On the YdhG-like domain-containing protein, the binder covers a surface made of the N-terminal segment, a tyrosine-bearing loop and neighbouring strands and helices, with lysines and a glutamate among its aromatic side chains. The binder is a 91-residue miniprotein that meets this surface with two helices. All structures and binding effects described here come from a computational model's assessment of the interface, not from measurement.

Target sequence: MNSAKPTTMQEYFAEFPAEVQQLLERIRASIKAAVPEATETIGYGIPTFKLNGKNLVHFGAFKNHIGFYPTPDGIKEFEQELSQYQNAKGSVQFPLSEPFPMDLILRMTEFRKKKLLEKVK

Starting binder: MTIDEIEDEIEEAVENFISDAYPILGKKLMRKYRGKFIFIKDGGIKELKKLRKKIVKNLSKKDKKEVNKLFDELEERVKELEKEKKEVKKQ

Backbone model:
Amino acid sequence: MNSAKPTTMQEYFAEFPAEVQQLLERIRASIKAAVPEATETIGYGIPTFKLNGKNLVHFGAFKNHIGFYPTPDGIKEFEQELSQYQNAKGSVQFPLSEPFPMDLILRMTEFRKKKLLEKVK
Amino acid sequence: MTIDEIEDEIEEAVENFISDAYPILGKKLMRKYRGKFIFIKDGGIKELKKLRKKIVKNLSKKDKKEVNKLFDELEERVKELEKEKKEVKKQ
């Protein structure tokens, strides 16, 4: 068995238990549906969506939570809704023991898309 | 270099480190820590040194030597790029 790092989201997801893999796949599919022009890659060792060559969002699984990385401006914009979760300057943790807030994730992703497209203007 | 290009270079340097370190550290240890490398994006060398200390702490003497060489190279590159980013922001 190779000890090579995953290079695709599929390879990354395969390293986790089935329930976590299913959640990660739902997150991937939902973000891709919301921003079809985004590309999939691995950045900083975790699933990463890029838009126009720039990082849109990152996400990954940990022992007891999903980590989501909408960047500092995303955390700031949604800070009231994120106050119920552990968060830092550019990241937020969503416990696996609770329902995953897919609507919130998608709204943060749409905000990031808007910010990236506004920079071009 | 633009700010965007410098940030791309930092991300690439981190990904190259992860690729080189993965066979040494193994899947289990890398799974634990690979999601923490994102904090280097905003926290730079300070977060990198913090992560380095955690990863290296319990490695065998042989693995410590190999991994520290990789971290030395990564730290040097990140310091260089952060210096350039600071200079570009002054302009």

Each variant is made from the current lead, initially the starting binder, and compared with it. The first changes D to Q at position 4 in helix 1, where the aspartate forms a salt bridge with target K54. It scores level with the lead and is not kept. Glutamine still rests against K54, suggesting that this particular charge pair adds little.

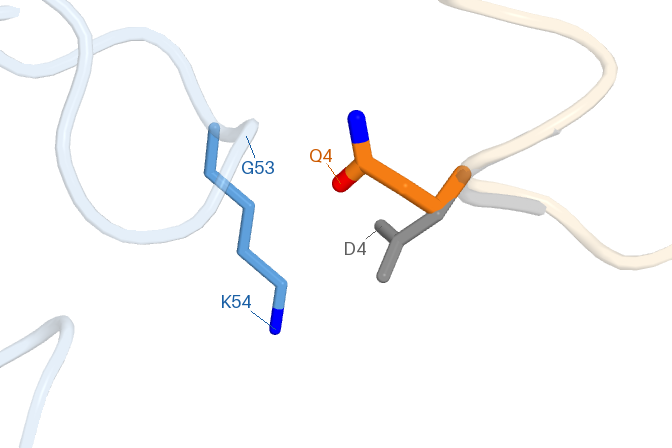
D to Q at position 4 near target G53 and K54, with the old side chain gray, the new one orange and target residues blue. Only one of the repeated predictions is pictured each time, with dashes for its possible hydrogen bonds; the description keeps to bonds found in a majority of the models.

The next variant combines V to W at position 14 with P to L at position 23, both in helix 1. The valine lies against target Y44, and the proline grazes target S3. The pair is predicted to bind worse. Both new residues keep those partners, but binder E15 and I18 lose contacts nearby. Tryptophan may crowd this region, although its effect cannot be separated from the leucine's.

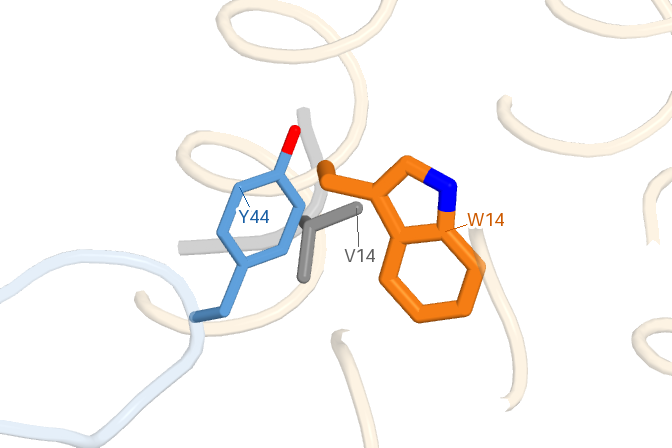
V to W at position 14, beside target Y44.

In helix 2, D to Y at position 42 replaces an aspartate that contacts target P72. The variant scores about the same, and the lead stands. Tyrosine extends to target K89 and G90, but binder D4 and E15 lose salt bridges, so gains and losses may cancel.

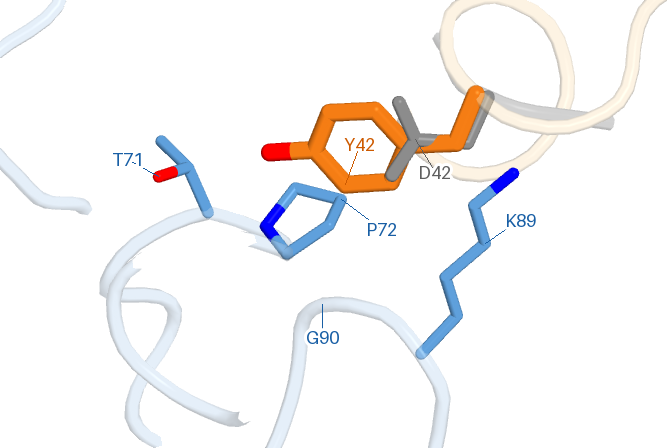
D to Y at position 42, with target T71, P72, K89 and G90.

V to M at position 14 comes together with E to L at position 15. The valine touches target Y44, while the glutamate pairs with target K5, contacts I42 and G43, and hydrogen-bonds to the backbone of Y44 and G45. This variant scores far below the lead. The model finds no reliable placement for it. Leucine's inability to form those polar bonds is a plausible cause, though methionine may contribute.

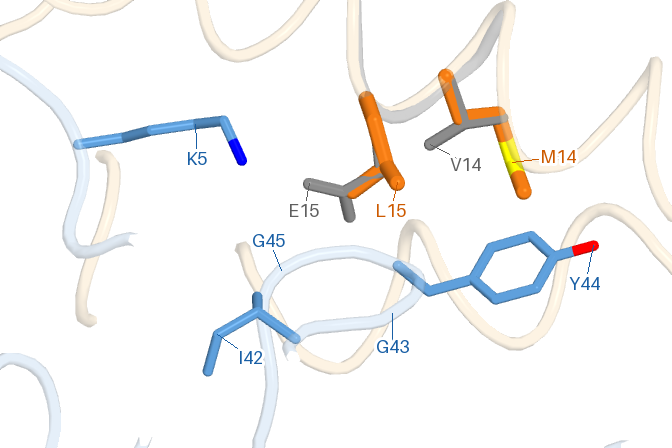
V to M at position 14 and E to L at position 15, laid onto the lead's pose beside target K5 and I42 to G45.

D to L at position 8 alters a helix 1 residue that only brushes target G53. Predicted binding is much worse. No dependable complex emerges, and the aspartate's slight contact does not explain so large an effect.

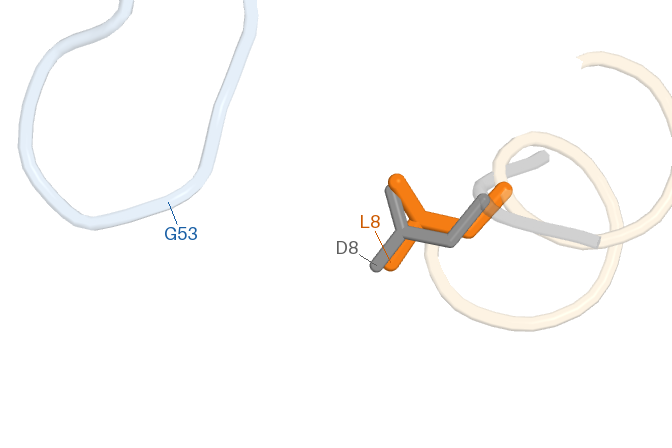
D to L at position 8, near target G53.

E to Y at position 15, made alone, replaces the glutamate that links target K5 with the backbone of Y44 and G45. The variant is predicted to bind worse. Tyrosine merely leans on K5, which suggests that the site favors a carboxylate able to pair with lysine and accept backbone hydrogen bonds at once.

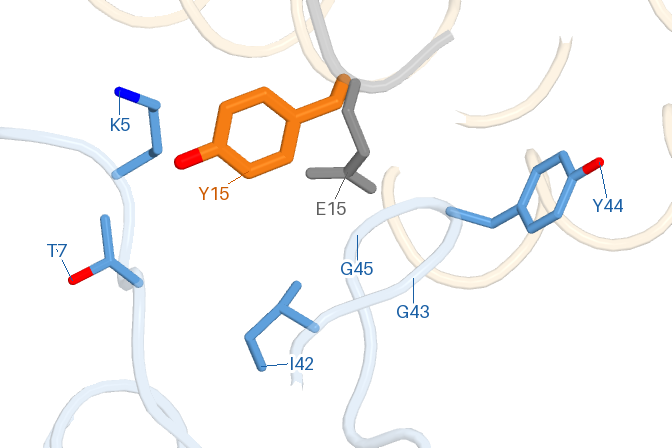
E to Y at position 15, with target K5, T7 and I42 to G45.

One turn along helix 1, I to S at position 18 changes a side chain lying against target K5 and Y44. It scores far below the lead. The bound arrangement is uncertain, but serine is probably too small and polar to cover the tyrosine ring and the lysine's hydrocarbon stem.

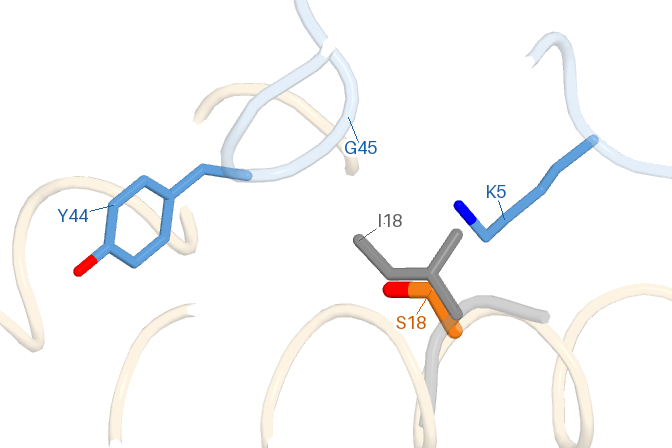
I to S at position 18, with target K5, Y44 and G45.

Y to W at position 22 falls near the end of helix 1, where tyrosine lies along target S3 to P6 and hydrogen-bonds to target E15. The variant is predicted to bind better and becomes the current lead. Tryptophan covers the same stretch and bonds instead to the backbone of S3, while binder R31 gains a salt bridge to target E15. The broader ring, with its NH donor, appears to suit this segment.

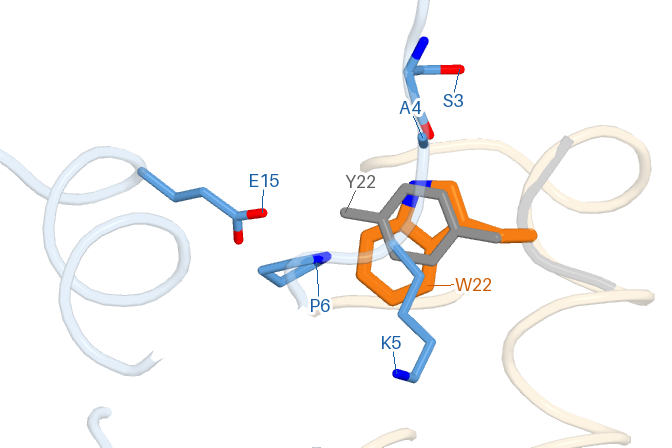
Y to W at position 22, with target S3 to P6 and E15.

With binder W22 in place, D to W at position 4 accompanies E to S at position 11. The aspartate pairs with target K54; the glutamate pairs with target K50, hydrogen-bonds to N55 and touches G43 and Y44. The combination is predicted to bind far worse. Tryptophan finds no lasting partner, and serine bonds to Y44 without reaching K50 or N55. Removing two acids beside these lysines is probably costly, but neither replacement is tested alone.

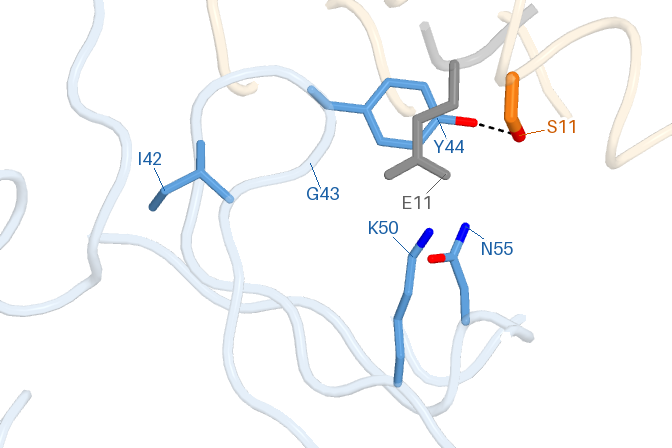
E to S at position 11, with target I42 to Y44, K50 and N55.

R to K at position 31, in helix 2, replaces the arginine paired with target E15. It scores below the lead. Despite carrying the same charge, lysine scarcely meets that glutamate, so arginine's reach and forked tip seem to matter.

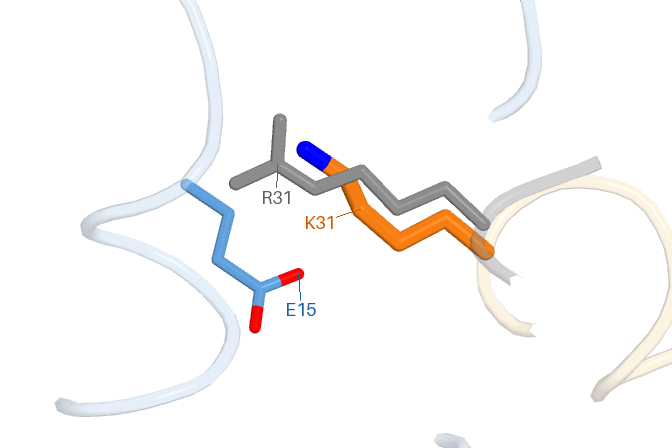
R to K at position 31, opposite target E15.

F to L at position 39 replaces a helix 2 ring that rests on target Y69 and S91. The variant is predicted to bind worse. Leucine holds no consistent contact, presumably because it lacks the ring's length and flat face.

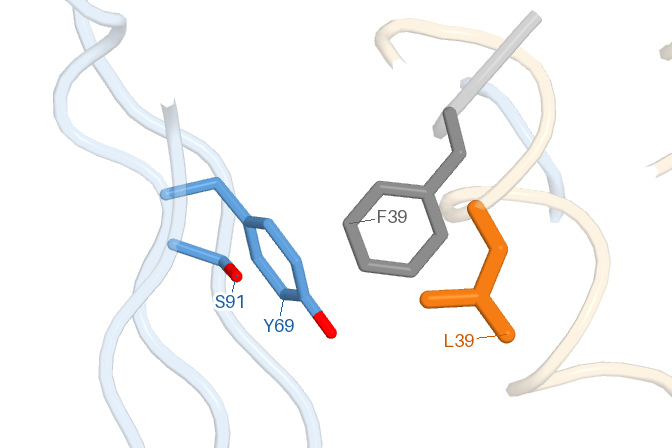
F to L at position 39, with target Y69 and S91.

Also in helix 2, R to A at position 34 is joined by G to Y at position 43. The arginine touches target Y12 and G45 and pairs with target E15, whereas the glycine has no regular partner. This variant scores above the lead, and both replacements are carried forward. The binder shifts on the target, with alanine meeting target I46, tyrosine reaching target K89 and binder K27 pairing with target E15. Less bulk at one site and more at the other may allow a better seating, though their shares are unknown.

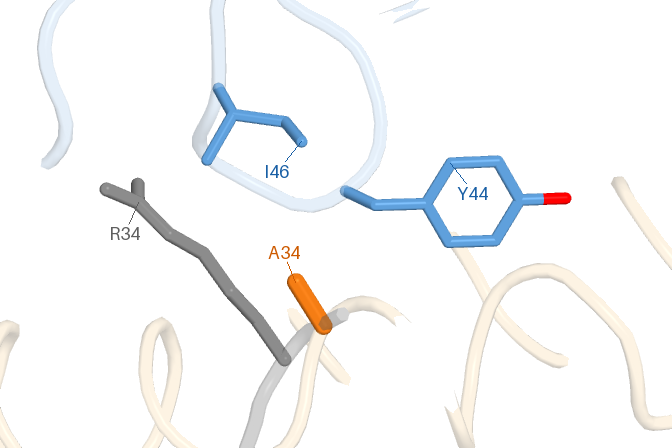
R to A at position 34 near target Y44 and I46, with the previous binder laid onto the new pose.

M to I at position 30 changes a helix 2 residue with no persistent target contact. The variant is predicted to bind better and takes over as the current lead. Isoleucine only skims target Y44, and the contact with target I46 passes from binder A34 to R31. The benefit may be indirect, arising from how the helix settles.

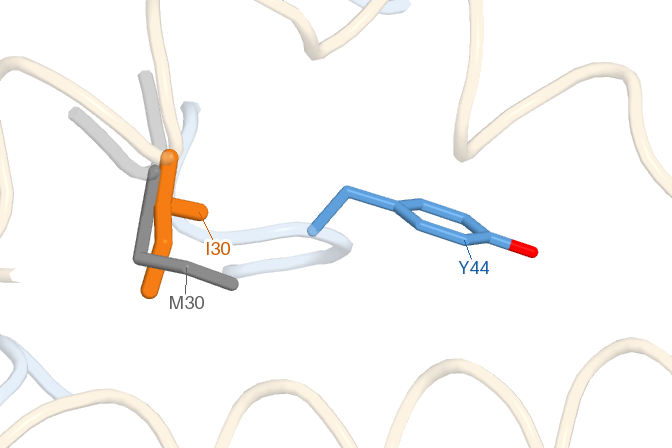
M to I at position 30, near target Y44.

W to Q at position 22 replaces the ring that now covers target A4 to P6 and G45 and bonds to the backbone of S3. It scores below the lead. Glutamine touches only target K5, and the backbone of binder P23 and I24 loses its hydrogen bonds to target N2. A broad aromatic face probably helps hold this segment.

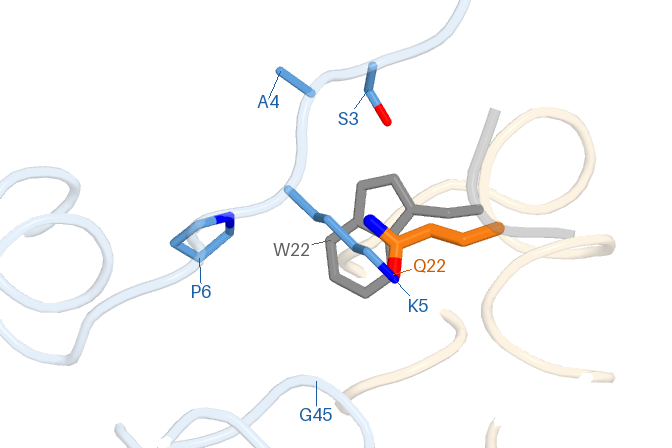
W to Q at position 22, with target S3 to P6 and G45.

F to Y at position 37 adds a hydroxyl to a helix 2 ring lying against target Y44. Predicted binding is worse. The contact persists, leaving the result unexplained, although partly burying a hydroxyl could carry a cost.

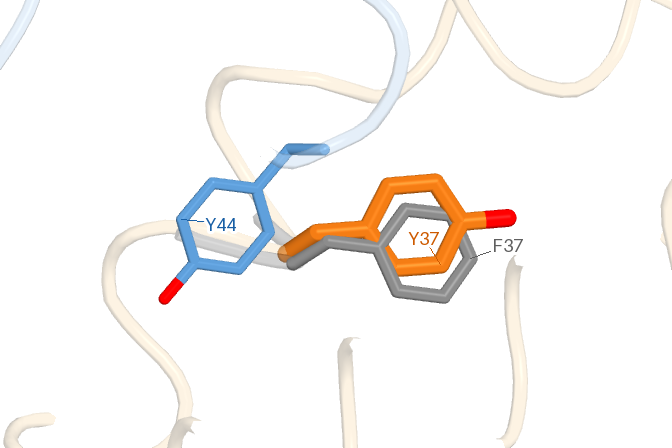
F to Y at position 37, beside target Y44.

G to Y at position 26 lies in the loop between the helices, where glycine lightly touches target N2. The variant scores below the lead. Tyrosine reaches target M1, but binder P23 and I24 lose their backbone bonds to N2. The turn may need glycine's small size or conformational freedom.

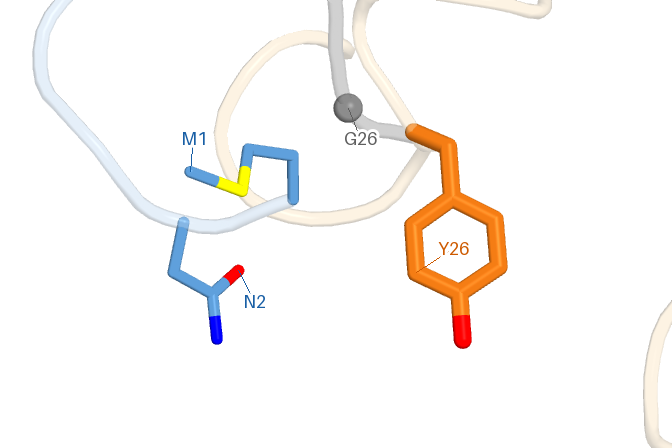
G to Y at position 26, with target M1 and N2.

The best design of the series carries Y to W at position 22, M to I at position 30, R to A at position 34 and G to Y at position 43. It is predicted to bind far better than the starting binder, with a confidently modelled interface.

Final binder: MTIDEIEDEIEEAVENFISDAWPILGKKLIRKYAGKFIFIKDYGIKELKKLRKKIVKNLSKKDKKEVNKLFDELEERVKELEKEKKEVKKQ

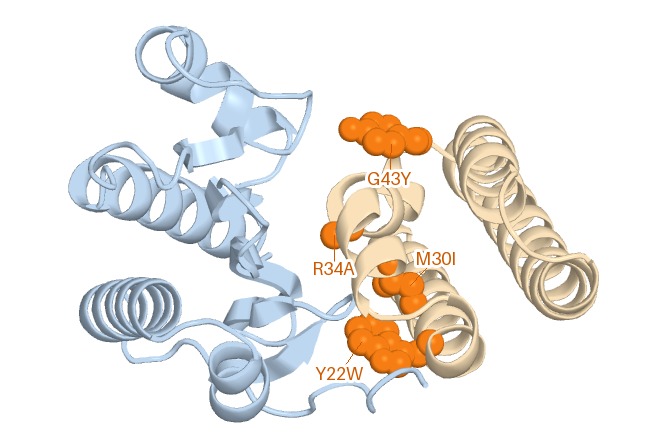
The final complex, with the target pale blue, the binder pale orange and side chains that differ from the start as orange spheres.

The predictions favor a nonpolar cluster around target Y44, supplied by binder V14, I18, F37 and I38, the last also reaching target H58 and Y69. To one side, tryptophan at binder position 22 covers the target's N-terminal segment, with glycine preferred to tyrosine in the nearby turn. To the other, binder F39 ends up against target T71, P72 and G90. Isoleucine is favored at binder position 30, and alanine at 34 with tyrosine at 43 is supported as a pair.

Around this cluster, the favored binder places glutamate at position 15 against the backbone of target Y44, aspartate at 8 beside target K54, and lysine at 27 and arginine at 31 opposite target E15. The predictions argue against trading the acids at binder positions 8 and 15 for nonpolar or aromatic residues, adding polarity at 18 or 37, shortening the arginine at 31 to lysine, or giving up the rings at 22 and 39.